Mutating a nanobody against a bacterial MmcQ/YjbR family DNA-binding protein

The target, a bacterial MmcQ/YjbR family DNA-binding protein: MDRITVNPLTFADVCALAATLPSVEVGTSYGTPALKVRDKAFARLWEDGTTLVLKVPFAVRDHLLASAPATYFVTDHYLGYPAVLVRLGAANTEELTPLLEEAWRQVAPKRLLQEHERLHGDSKSQPG

The starting binder, a 112-residue nanobody: EVQLVESGGGLVQAGGSLRLSCVASGIIISNREMAWYRQPPGNERDWVATIRGGSTVYADSVKGRFTVSRDNAKNTLYLQMNSLEPEDTATYYCWDPKNYIWGQGTLVTVSS

Structure prediction before any mutation:
């Protein structure tokens, strides 16, 4: 499938991608906008306004850093934290959508996970 | 529905070789991003290797010893593991990042 990425993604675009996930709220974390479920943040905008801090397991981070270093990085501050930094200017929706859902799964309560599986396990829609 | 089934695990002596297979159904793996992970007993999952289109990248701990390939006609991903060490003992999983689908894993035990 041909996809033309014309404009850098913004945090508003990230919010739109996450909108299908149950009980996602926009709030703040560490003074910047964040995506949360039941008061637990799974993504937040870094202070530069163009980088997303996204919760990911360390093994998934290793994969992202190796396979797409132009988009994903980590600083010394975040080395011990299970998160990756995403350059929104280099990111695309096809790759970011499943990562947002995975981040949501890491913090969502079990009931929300079960409901999400029921709705999407019954449909043939393309994942994220 | 997407399914990934790993096979080829077993007991092997240090220095030996083993080839793992991951048969996919419900997706076409040709040119698709796919990955191998492993989980040593009692430890967290580790990333092993990723194949995306014609490119492969490897974790430092396996680089030069492991090779990922695929057979598009069989819709199968392979992990060729050479010069195996006891530290390679783990359950090996293939993973489809796009659908969040893991296989059930295949156990590799490397004896010293």
């Amino acid at each position: 499938m041909d996809r033309i990425t014309v404009n850098p993604l913004t945090f508003a675009d990230v919010c739109a991608l996450a909108a299908t996930l149950p009980s996602v709220e926009v709030g703040t974390s560490y003074g910047t906008p964040a995506l949360k479920v039941r008061d637990k943040a799974f993504a937040r905008l870094w202070e530069d306004g163009t980088t997303l801090v996204l919760k990911v397991p360390f093994a998934v981070r290793d994969h992202l850093l190796a396979s797409a270093p132009a988009t994903y990085f980590v600083t010394d501050h975040y080395l011990g934290y299970p998160a990756v930094l995403v350059r929104l200017g280099a990111a695309n929706t096809e790759e970011l959508t499943p990562l947002l859902e995975e981040a949501w799964r890491q913090v969502a309560p079990k009931r929300l996970l079960q409901e999400h599986e029921r709705l999407h396990g019954d449909s043939k829609s393309q994942p994220g | 529905e997407v399914q990934l089934v790993e096979s080829g695990g077993g007991l092997v002596q240090a220095g030996g070789s083993l080839r793992l297979s991951c048969v996919a159904s419900g997706i076409i793996i040709s040119n698709r991003e796919m990955a191998w992970y492993r989980q040593p007993p009692g430890n967290e999952r580790d990333w092993v290797a990723t194949i995306r289109g014609g490119s492969t990248v490897y974790a430092d701990s396996v680089k030069g010893r492991f090779t990922v390939s695929r057979d598009n006609a069989k819709n199968t991903l392979y992990l060729q593991m050479n010069s195996l060490e006891p530290e390679d003992t783990a359950t090996y999983y293939c993973w489809d990042p796009k659908n969040y689908i893991w296989g059930q894993g295949t156990l590799v035990t490397v004896s010293s």

The site lay mainly on two helical stretches of the target, Ala59 to Ser67 and Glu94 to Glu102. On the first, binder Glu33 (CDR1) and Thr50 (CDR2) hydrogen-bonded to target His63. The binder's framework contributed Tyr37, hydrogen-bonded to the backbone of target Ala59, and Trp47, lying against target Asp62, His63 and Ala66. On the second, binder Arg52 (CDR2) and Lys98 (CDR3) formed salt bridges with target Glu95 and Glu94 respectively, while binder Tyr100 (CDR3) rested on target Pro98 and Glu102.

Numbering runs sequentially along each chain and follows no antibody scheme. Every structure and change in binding described here was computed, and none was measured.

Design 1. Following mutation to lysine in place of binder Arg52 and glutamine in place of Tyr100, predicted binding was greatly reduced. No reliable bound arrangement emerged. Lysine kept the charge that had paired with target Glu95, though with less reach, while glutamine removed the ring from target Pro98. Either could have been responsible.

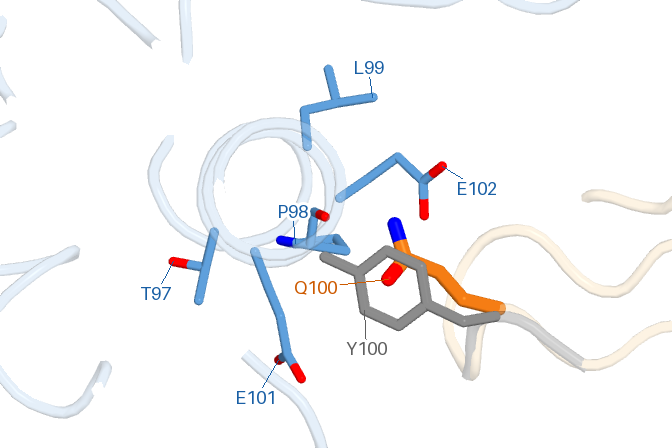
Glutamine (orange) in place of binder Tyr100 (gray), overlaid on the earlier pose, with target Pro98, Leu99 and Glu102 in blue. Only one of the repeated predictions is pictured each time, with dashes for its possible hydrogen bonds; some don't hold up in repeat predictions, and the text doesn't count them.

Design 2. The double mutation to isoleucine in place of binder Glu33 and arginine in place of Tyr100 severely compromised predicted affinity. The binder could not be placed with confidence. Isoleucine had no way to repeat the hydrogen bond to target His63, and arginine replaced a rigid aromatic surface with a flexible charged chain.

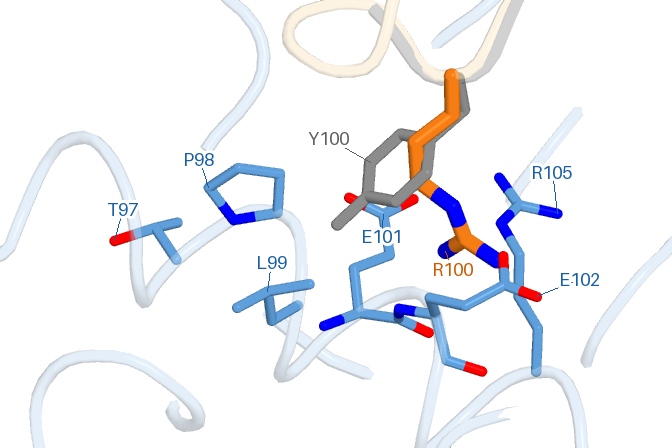
Arginine in place of binder Tyr100, overlaid on the earlier pose near target Pro98, Glu102 and Arg105.

Design 3. Tyrosine in place of Gly53 and arginine in place of Lys98 in the binder, compared with the best design so far, produced much looser predicted binding. The new contacts were uncertain. Gly53 had made no steady contact, but its flexibility may have suited CDR2. Arginine preserved the charge facing target Glu94 while changing its shape.

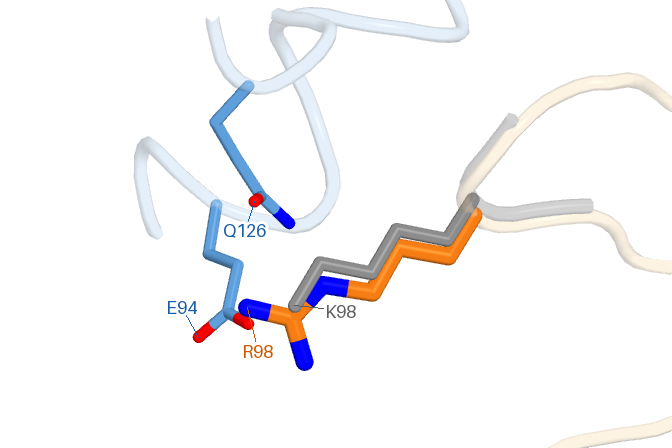
Arginine in place of binder Lys98, overlaid on the earlier pose near target Glu94 and Gln126.

Design 4. The predicted effect of threonine in place of binder Glu33 and tyrosine in place of Arg52 was strongly detrimental. No dependable complex resulted. Tyrosine could not sustain the salt bridge to target Glu95, and threonine may have been a poor partner for target His63, so contacts with both helices were at risk.

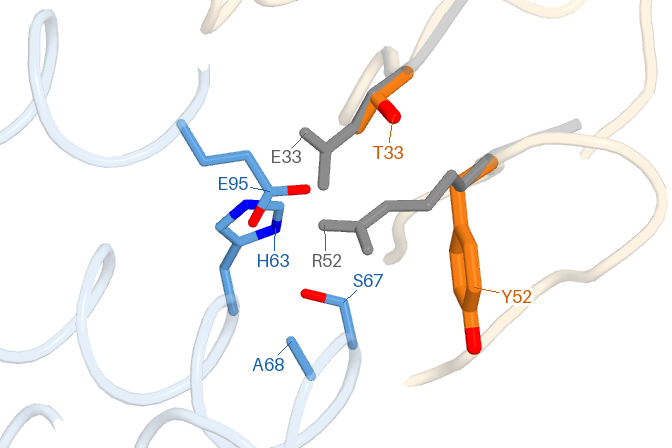
Threonine and tyrosine in place of binder Glu33 and Arg52, overlaid on the earlier pose near target His63 and Glu95.

Design 5. The variant with arginine in place of binder Lys98 and asparagine in place of Tyr100 was predicted to bind far less strongly. Its position on the target was unresolved. Small, polar asparagine probably could not cover target Pro98 and Glu102 as tyrosine had, although the altered partner for target Glu94 may also have mattered.

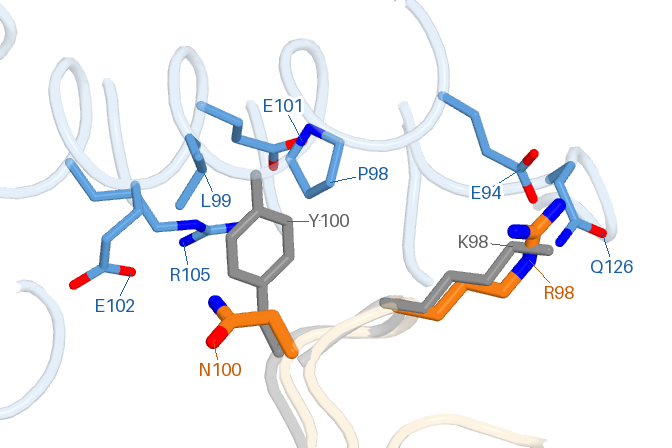
Arginine and asparagine in place of binder Lys98 and Tyr100, overlaid on the earlier pose near target Glu94, Pro98 and Glu102.

Design 6. When the binder was given isoleucine in place of Trp95 and methionine in place of Asn99, it was expected to bind much less strongly. There was no trustworthy pose to inspect. Trp95 had lain against target Val60, whereas Asn99 had no lasting contact. Losing the large indole ring might have left a gap or reshaped CDR3.

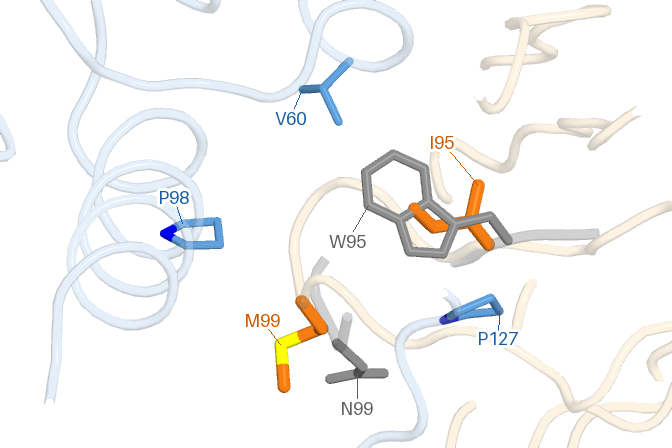
Isoleucine and methionine in place of binder Trp95 and Asn99, with target Val60 and Pro98.

Design 7. Following mutation to tyrosine in place of binder Arg52 and phenylalanine in place of Tyr100, modelled binding was sharply reduced. No clear binding mode was found. Phenylalanine retained the ring that had faced target Pro98 and lacked only the hydroxyl. Because the charge pairing with target Glu95 was removed too, the worth of that hydroxyl remained unknown.

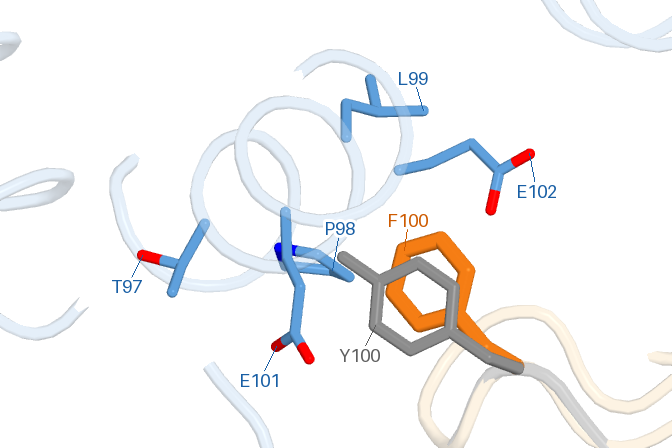
Phenylalanine in place of binder Tyr100, overlaid on the earlier pose near target Pro98 and Glu102.

Design 8. The single mutation to asparagine in place of binder Lys98 badly compromised predicted affinity. The binder had no convincing placement. Lysine had offered target Glu94 both a long side chain to lie against and a positive tip. Asparagine, short and neutral, offered neither, suggesting that reach, charge or both were useful here.

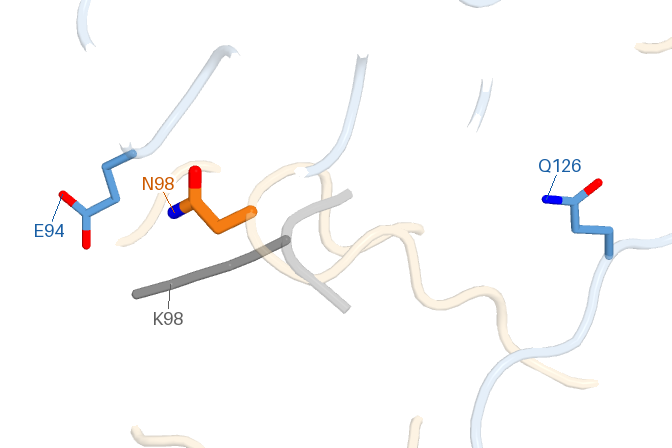
Asparagine in place of binder Lys98, with target Glu94 and Gln126.

Design 9. Histidine in place of Tyr100 in the binder, compared with the best design so far, produced far looser computed binding. New contacts could not be assigned reliably. Histidine kept an aromatic ring, but a smaller and more polar one, which probably made a poorer cover for the nonpolar ring of target Pro98.

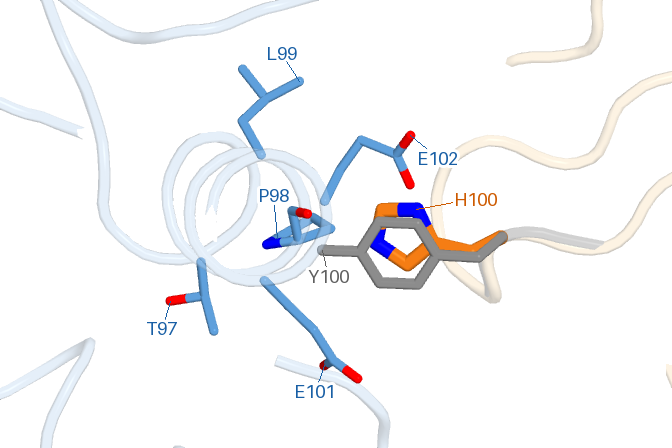
Histidine in place of binder Tyr100, overlaid on the earlier pose near target Pro98, Leu99 and Glu102.

Design 10. The effect of asparagine in place of binder Arg32 on predicted binding was highly detrimental. This CDR1 residue had made no consistent contact with the target, and the variant had no well-defined pose, so the contacts did not explain the loss. The starting nanobody remained the best design so far.

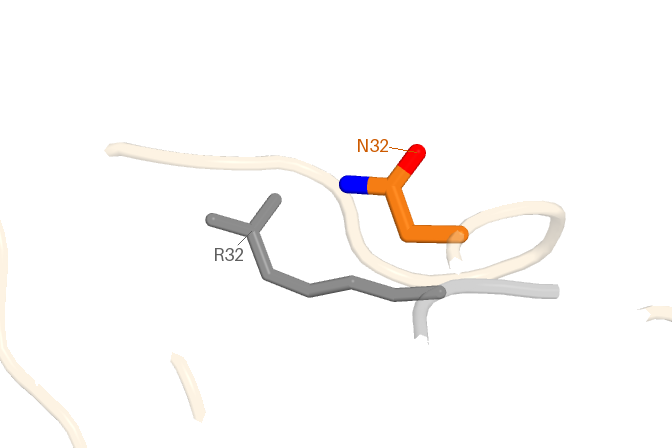
Asparagine in place of binder Arg32, with no target residue near enough to draw.

Design 11. The variant with aspartate in place of binder Glu33 and leucine in place of Pro97 was predicted to bind far more strongly. In CDR3, proline had only grazed target Pro98, whereas leucine settled against target Glu95 and Leu99. Aspartate gave up the hydrogen bond to target His63 and sat near the like charge of target Glu95. Binder Tyr37 traded its backbone hydrogen bond at target Ala59 for one to target His63 and also met target Val60, while binder Arg52 reached target Ser67. Leucine's hydrophobic packing was a plausible source of the gain, but neither mutation was tested alone. Both were carried forward.

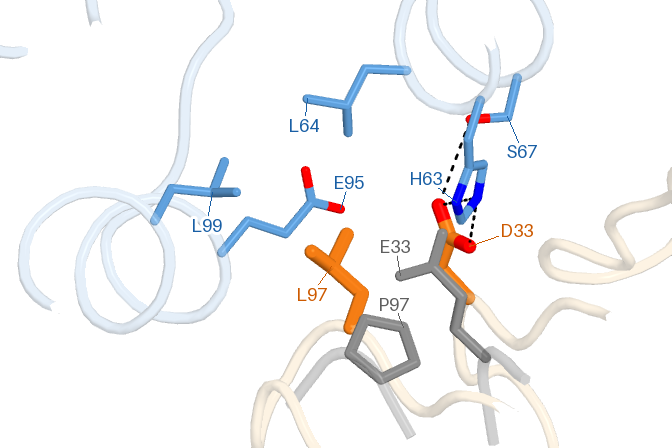
Aspartate and leucine in place of binder Glu33 and Pro97, with target His63, Glu95 and Leu99.

Design 12. When this new binder received arginine in place of both Lys98 and Tyr100, it was expected to bind much less strongly. No reliable complex was obtained. Beforehand, lysine had only brushed target Glu94 and Pro98, while tyrosine had covered target Pro98, Leu99 and Glu102. Extra positive charge beside this acidic helix apparently did not make up for what was removed.

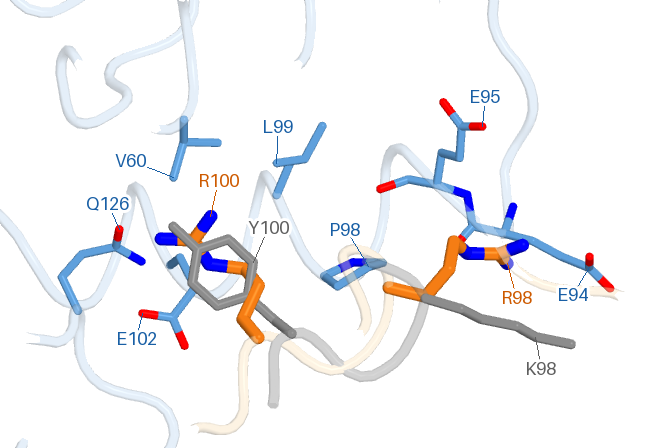
Arginines in place of binder Lys98 and Tyr100, overlaid on the earlier pose near target Glu94, Pro98 and Glu102.

Design 13. Following mutation to proline in place of binder Val57 and asparagine in place of Ile101, predicted binding was enhanced. Valine, in CDR2, had touched target Ala66 and Ser67, and proline kept only the former. Binder position 101 in CDR3 had no steady contact before or after, but binder Leu97 now reached target Leu64. The contacts at the mutated positions did not explain the gain, which may have come from loop shape or stiffness. Both mutations were kept.

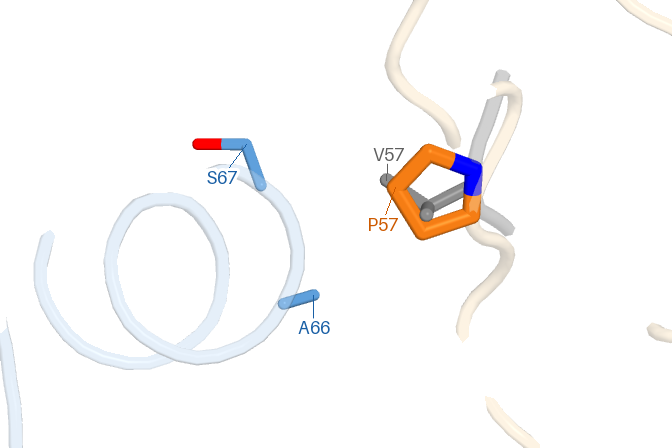
Proline in place of binder Val57, with target Ala66 and Ser67.

Design 14. The double mutation to arginine in place of binder Asp33 and glutamate in place of Leu97 severely compromised modelled affinity. The resulting pose was uncertain. In the best design so far, Asp33 had hydrogen-bonded to target His63 and Ser67, and Leu97 had lain against target Leu64 and Glu95. Arginine may have crowded the first spot, while glutamate brought a negative charge to a position facing a hydrophobic residue and another acid.

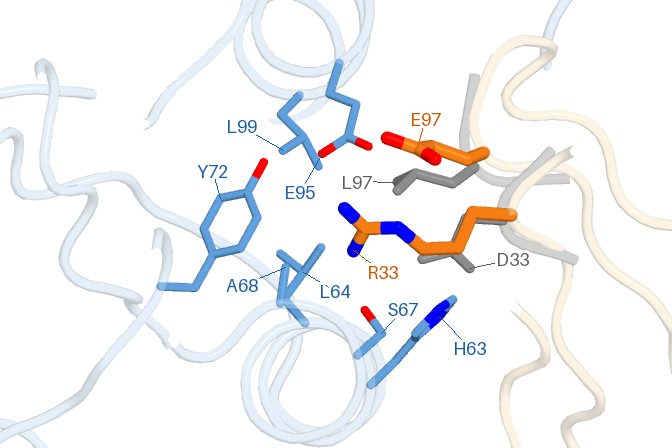
Arginine and glutamate in place of binder Asp33 and Leu97, overlaid on the earlier pose near target His63, Leu64 and Glu95.

Design 15. Tyrosine in place of Asp33 and lysine in place of Tyr100 in the binder, compared with the best design so far, produced much looser predicted binding. No credible placement emerged. Tyr100 had by now spanned both helices, touching target Val60, Pro98, Leu99 and Glu102, a surface that slender lysine was unlikely to cover. The new tyrosine may also have disturbed the bonds to target His63 and Ser67.

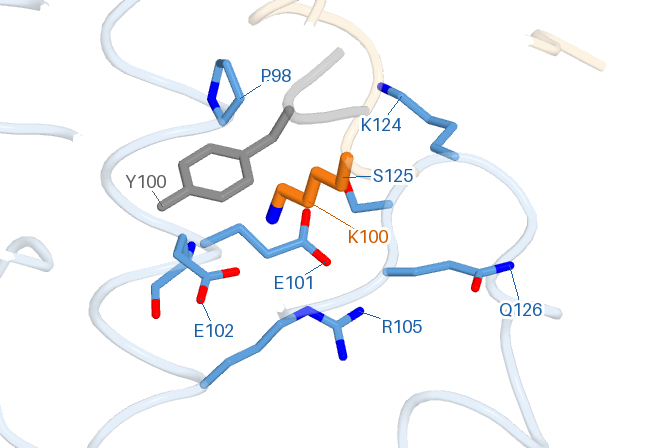
Lysine in place of binder Tyr100, overlaid on the earlier pose near target Pro98, Glu101 and Glu102.

Design 16. The predicted effect of glutamine in place of binder Tyr100, this time alone, was strongly detrimental. Glutamine still rested on target Pro98, but the contacts with target Val60, Leu99 and Glu102 were gone. Together with the histidine result, this suggested that the position needed a broad, largely nonpolar ring.

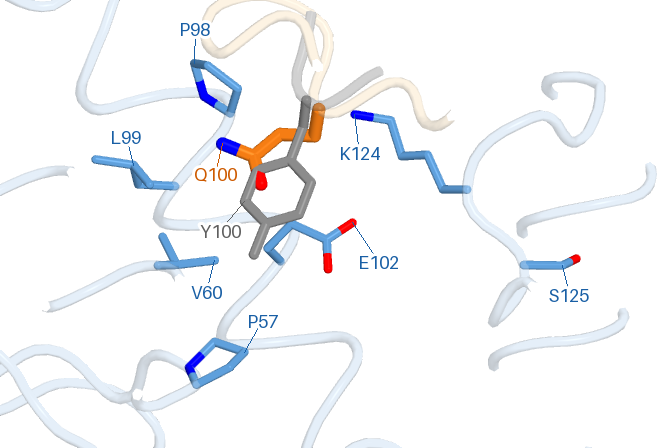
Glutamine in place of binder Tyr100, with target Val60, Pro98, Leu99 and Glu102.

Design 17. The variant with tyrosine in place of binder Asp33 and arginine in place of Tyr100 was predicted to bind far less strongly. It sat differently on the target. The new tyrosine hydrogen-bonded to and lay against target His63 and Glu95, without aspartate's bond to target Ser67. Arginine formed a salt bridge with target Glu102 and touched target Pro57 and Val60, but left target Pro98 and Leu99. Attractive new contacts apparently did not compensate for losing the earlier arrangement.

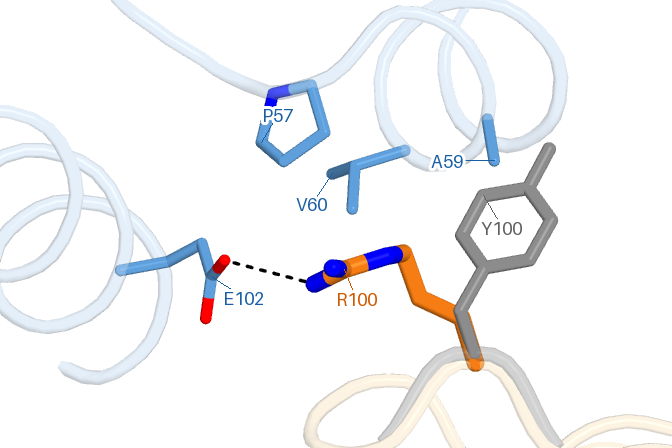
Arginine in place of binder Tyr100, with the old binder overlaid on the new pose near target Pro57, Val60 and Glu102.

Design 18. When the binder was given serine in place of Thr50, it was expected to bind more strongly. Serine kept the hydrogen bond to target His63 but, lacking threonine's methyl group, no longer pressed against it. Binder Ala35 now met that histidine, binder Tyr37 lost its contacts with it, and binder Trp95 regained contact with target Val60. Removing the methyl may have let the surfaces settle together more comfortably. This became the best design so far.

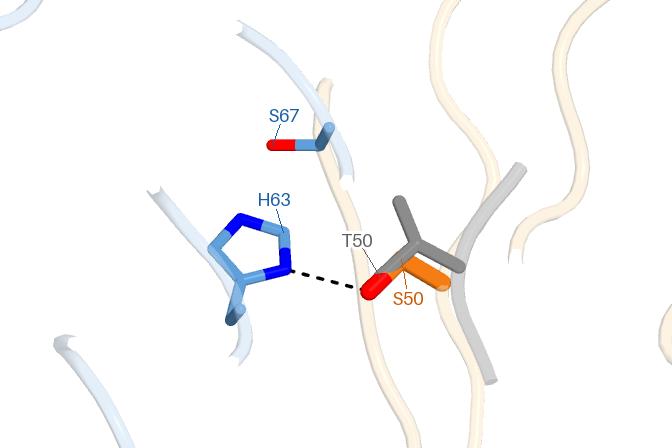
Serine in place of binder Thr50, with target His63 and Ser67.

Design 19. Following mutation to glycine in place of binder Ser50 and phenylalanine in place of Lys98, predicted binding was greatly reduced. Glycine lost the hydrogen bond to target His63. Phenylalanine lay against target Glu94 and Glu95 but could not replace lysine's salt bridge. Binder Tyr37 returned to target His63 and binder Pro57 reached target Ser67, yet these gains seemingly did not offset the lost polar contacts. Neither mutation was kept.

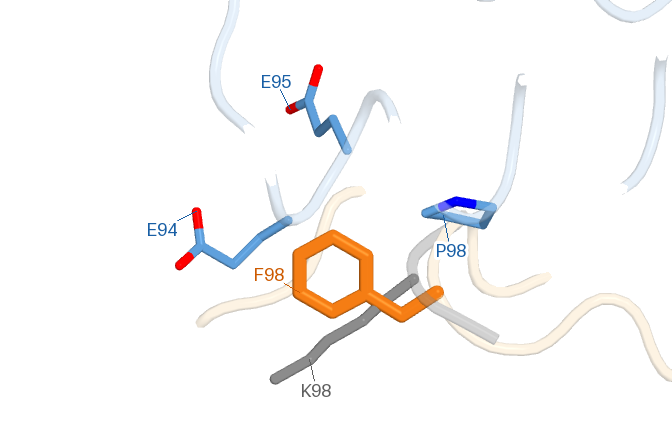
Phenylalanine in place of binder Lys98, with target Glu94, Glu95 and Pro98.

The best design overall was design 18: EVQLVESGGGLVQAGGSLRLSCVASGIIISNRDMAWYRQPPGNERDWVASIRGGSTPYADSVKGRFTVSRDNAKNTLYLQMNSLEPEDTATYYCWDLKNYNWGQGTLVTVSS

It carried aspartate in place of Glu33, serine in place of Thr50, proline in place of Val57, leucine in place of Pro97 and asparagine in place of Ile101. Its interface was modelled with confidence, and its predicted binding was far stronger than that of the starting nanobody.

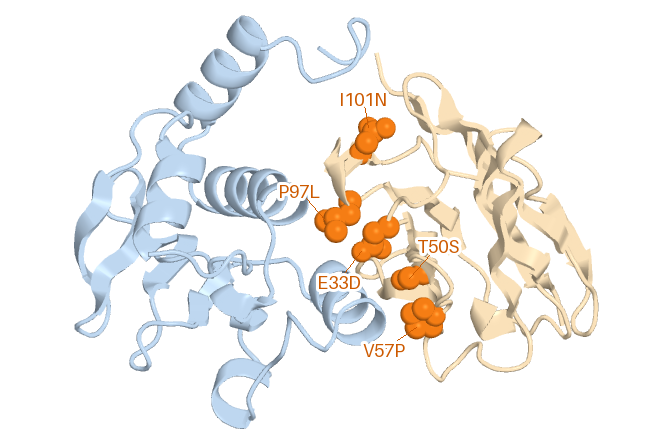
The whole final complex, with the target pale blue, the binder pale orange and the mutated side chains as orange spheres.

Along the target helix from Glu94 to Glu102, the predictions favored nonpolar packing flanked by positive charges. Binder position 100 was best served by tyrosine, covering target Val60, Pro98, Leu99 and Glu102. Leucine at binder position 97, introduced together with Asp33, added packing against target Glu95 and Leu99. Binder Lys98 and Arg52 supplied the salt bridges to target Glu94 and Glu95, although only the lysine was tested alone.

Around target His63, the predictions favored compact hydrogen-bonding side chains: serine at binder position 50 and, less certainly, aspartate at 33. Binder Ala35, Tyr37, Trp47, Pro57 and Trp95 completed the packing from target Ala59 to Ala66, but their separate contributions were not established.

The predictions argued most directly against smaller or more polar replacements for binder Tyr100, a short neutral residue in place of Lys98, and assuming that a residue without contacts, such as Arg32, was free to change. Paired mutations also cautioned against bulk at binder position 33, glycine at 50, an acid at 97 and a positive charge at 100, however inviting the target's nearby glutamates looked.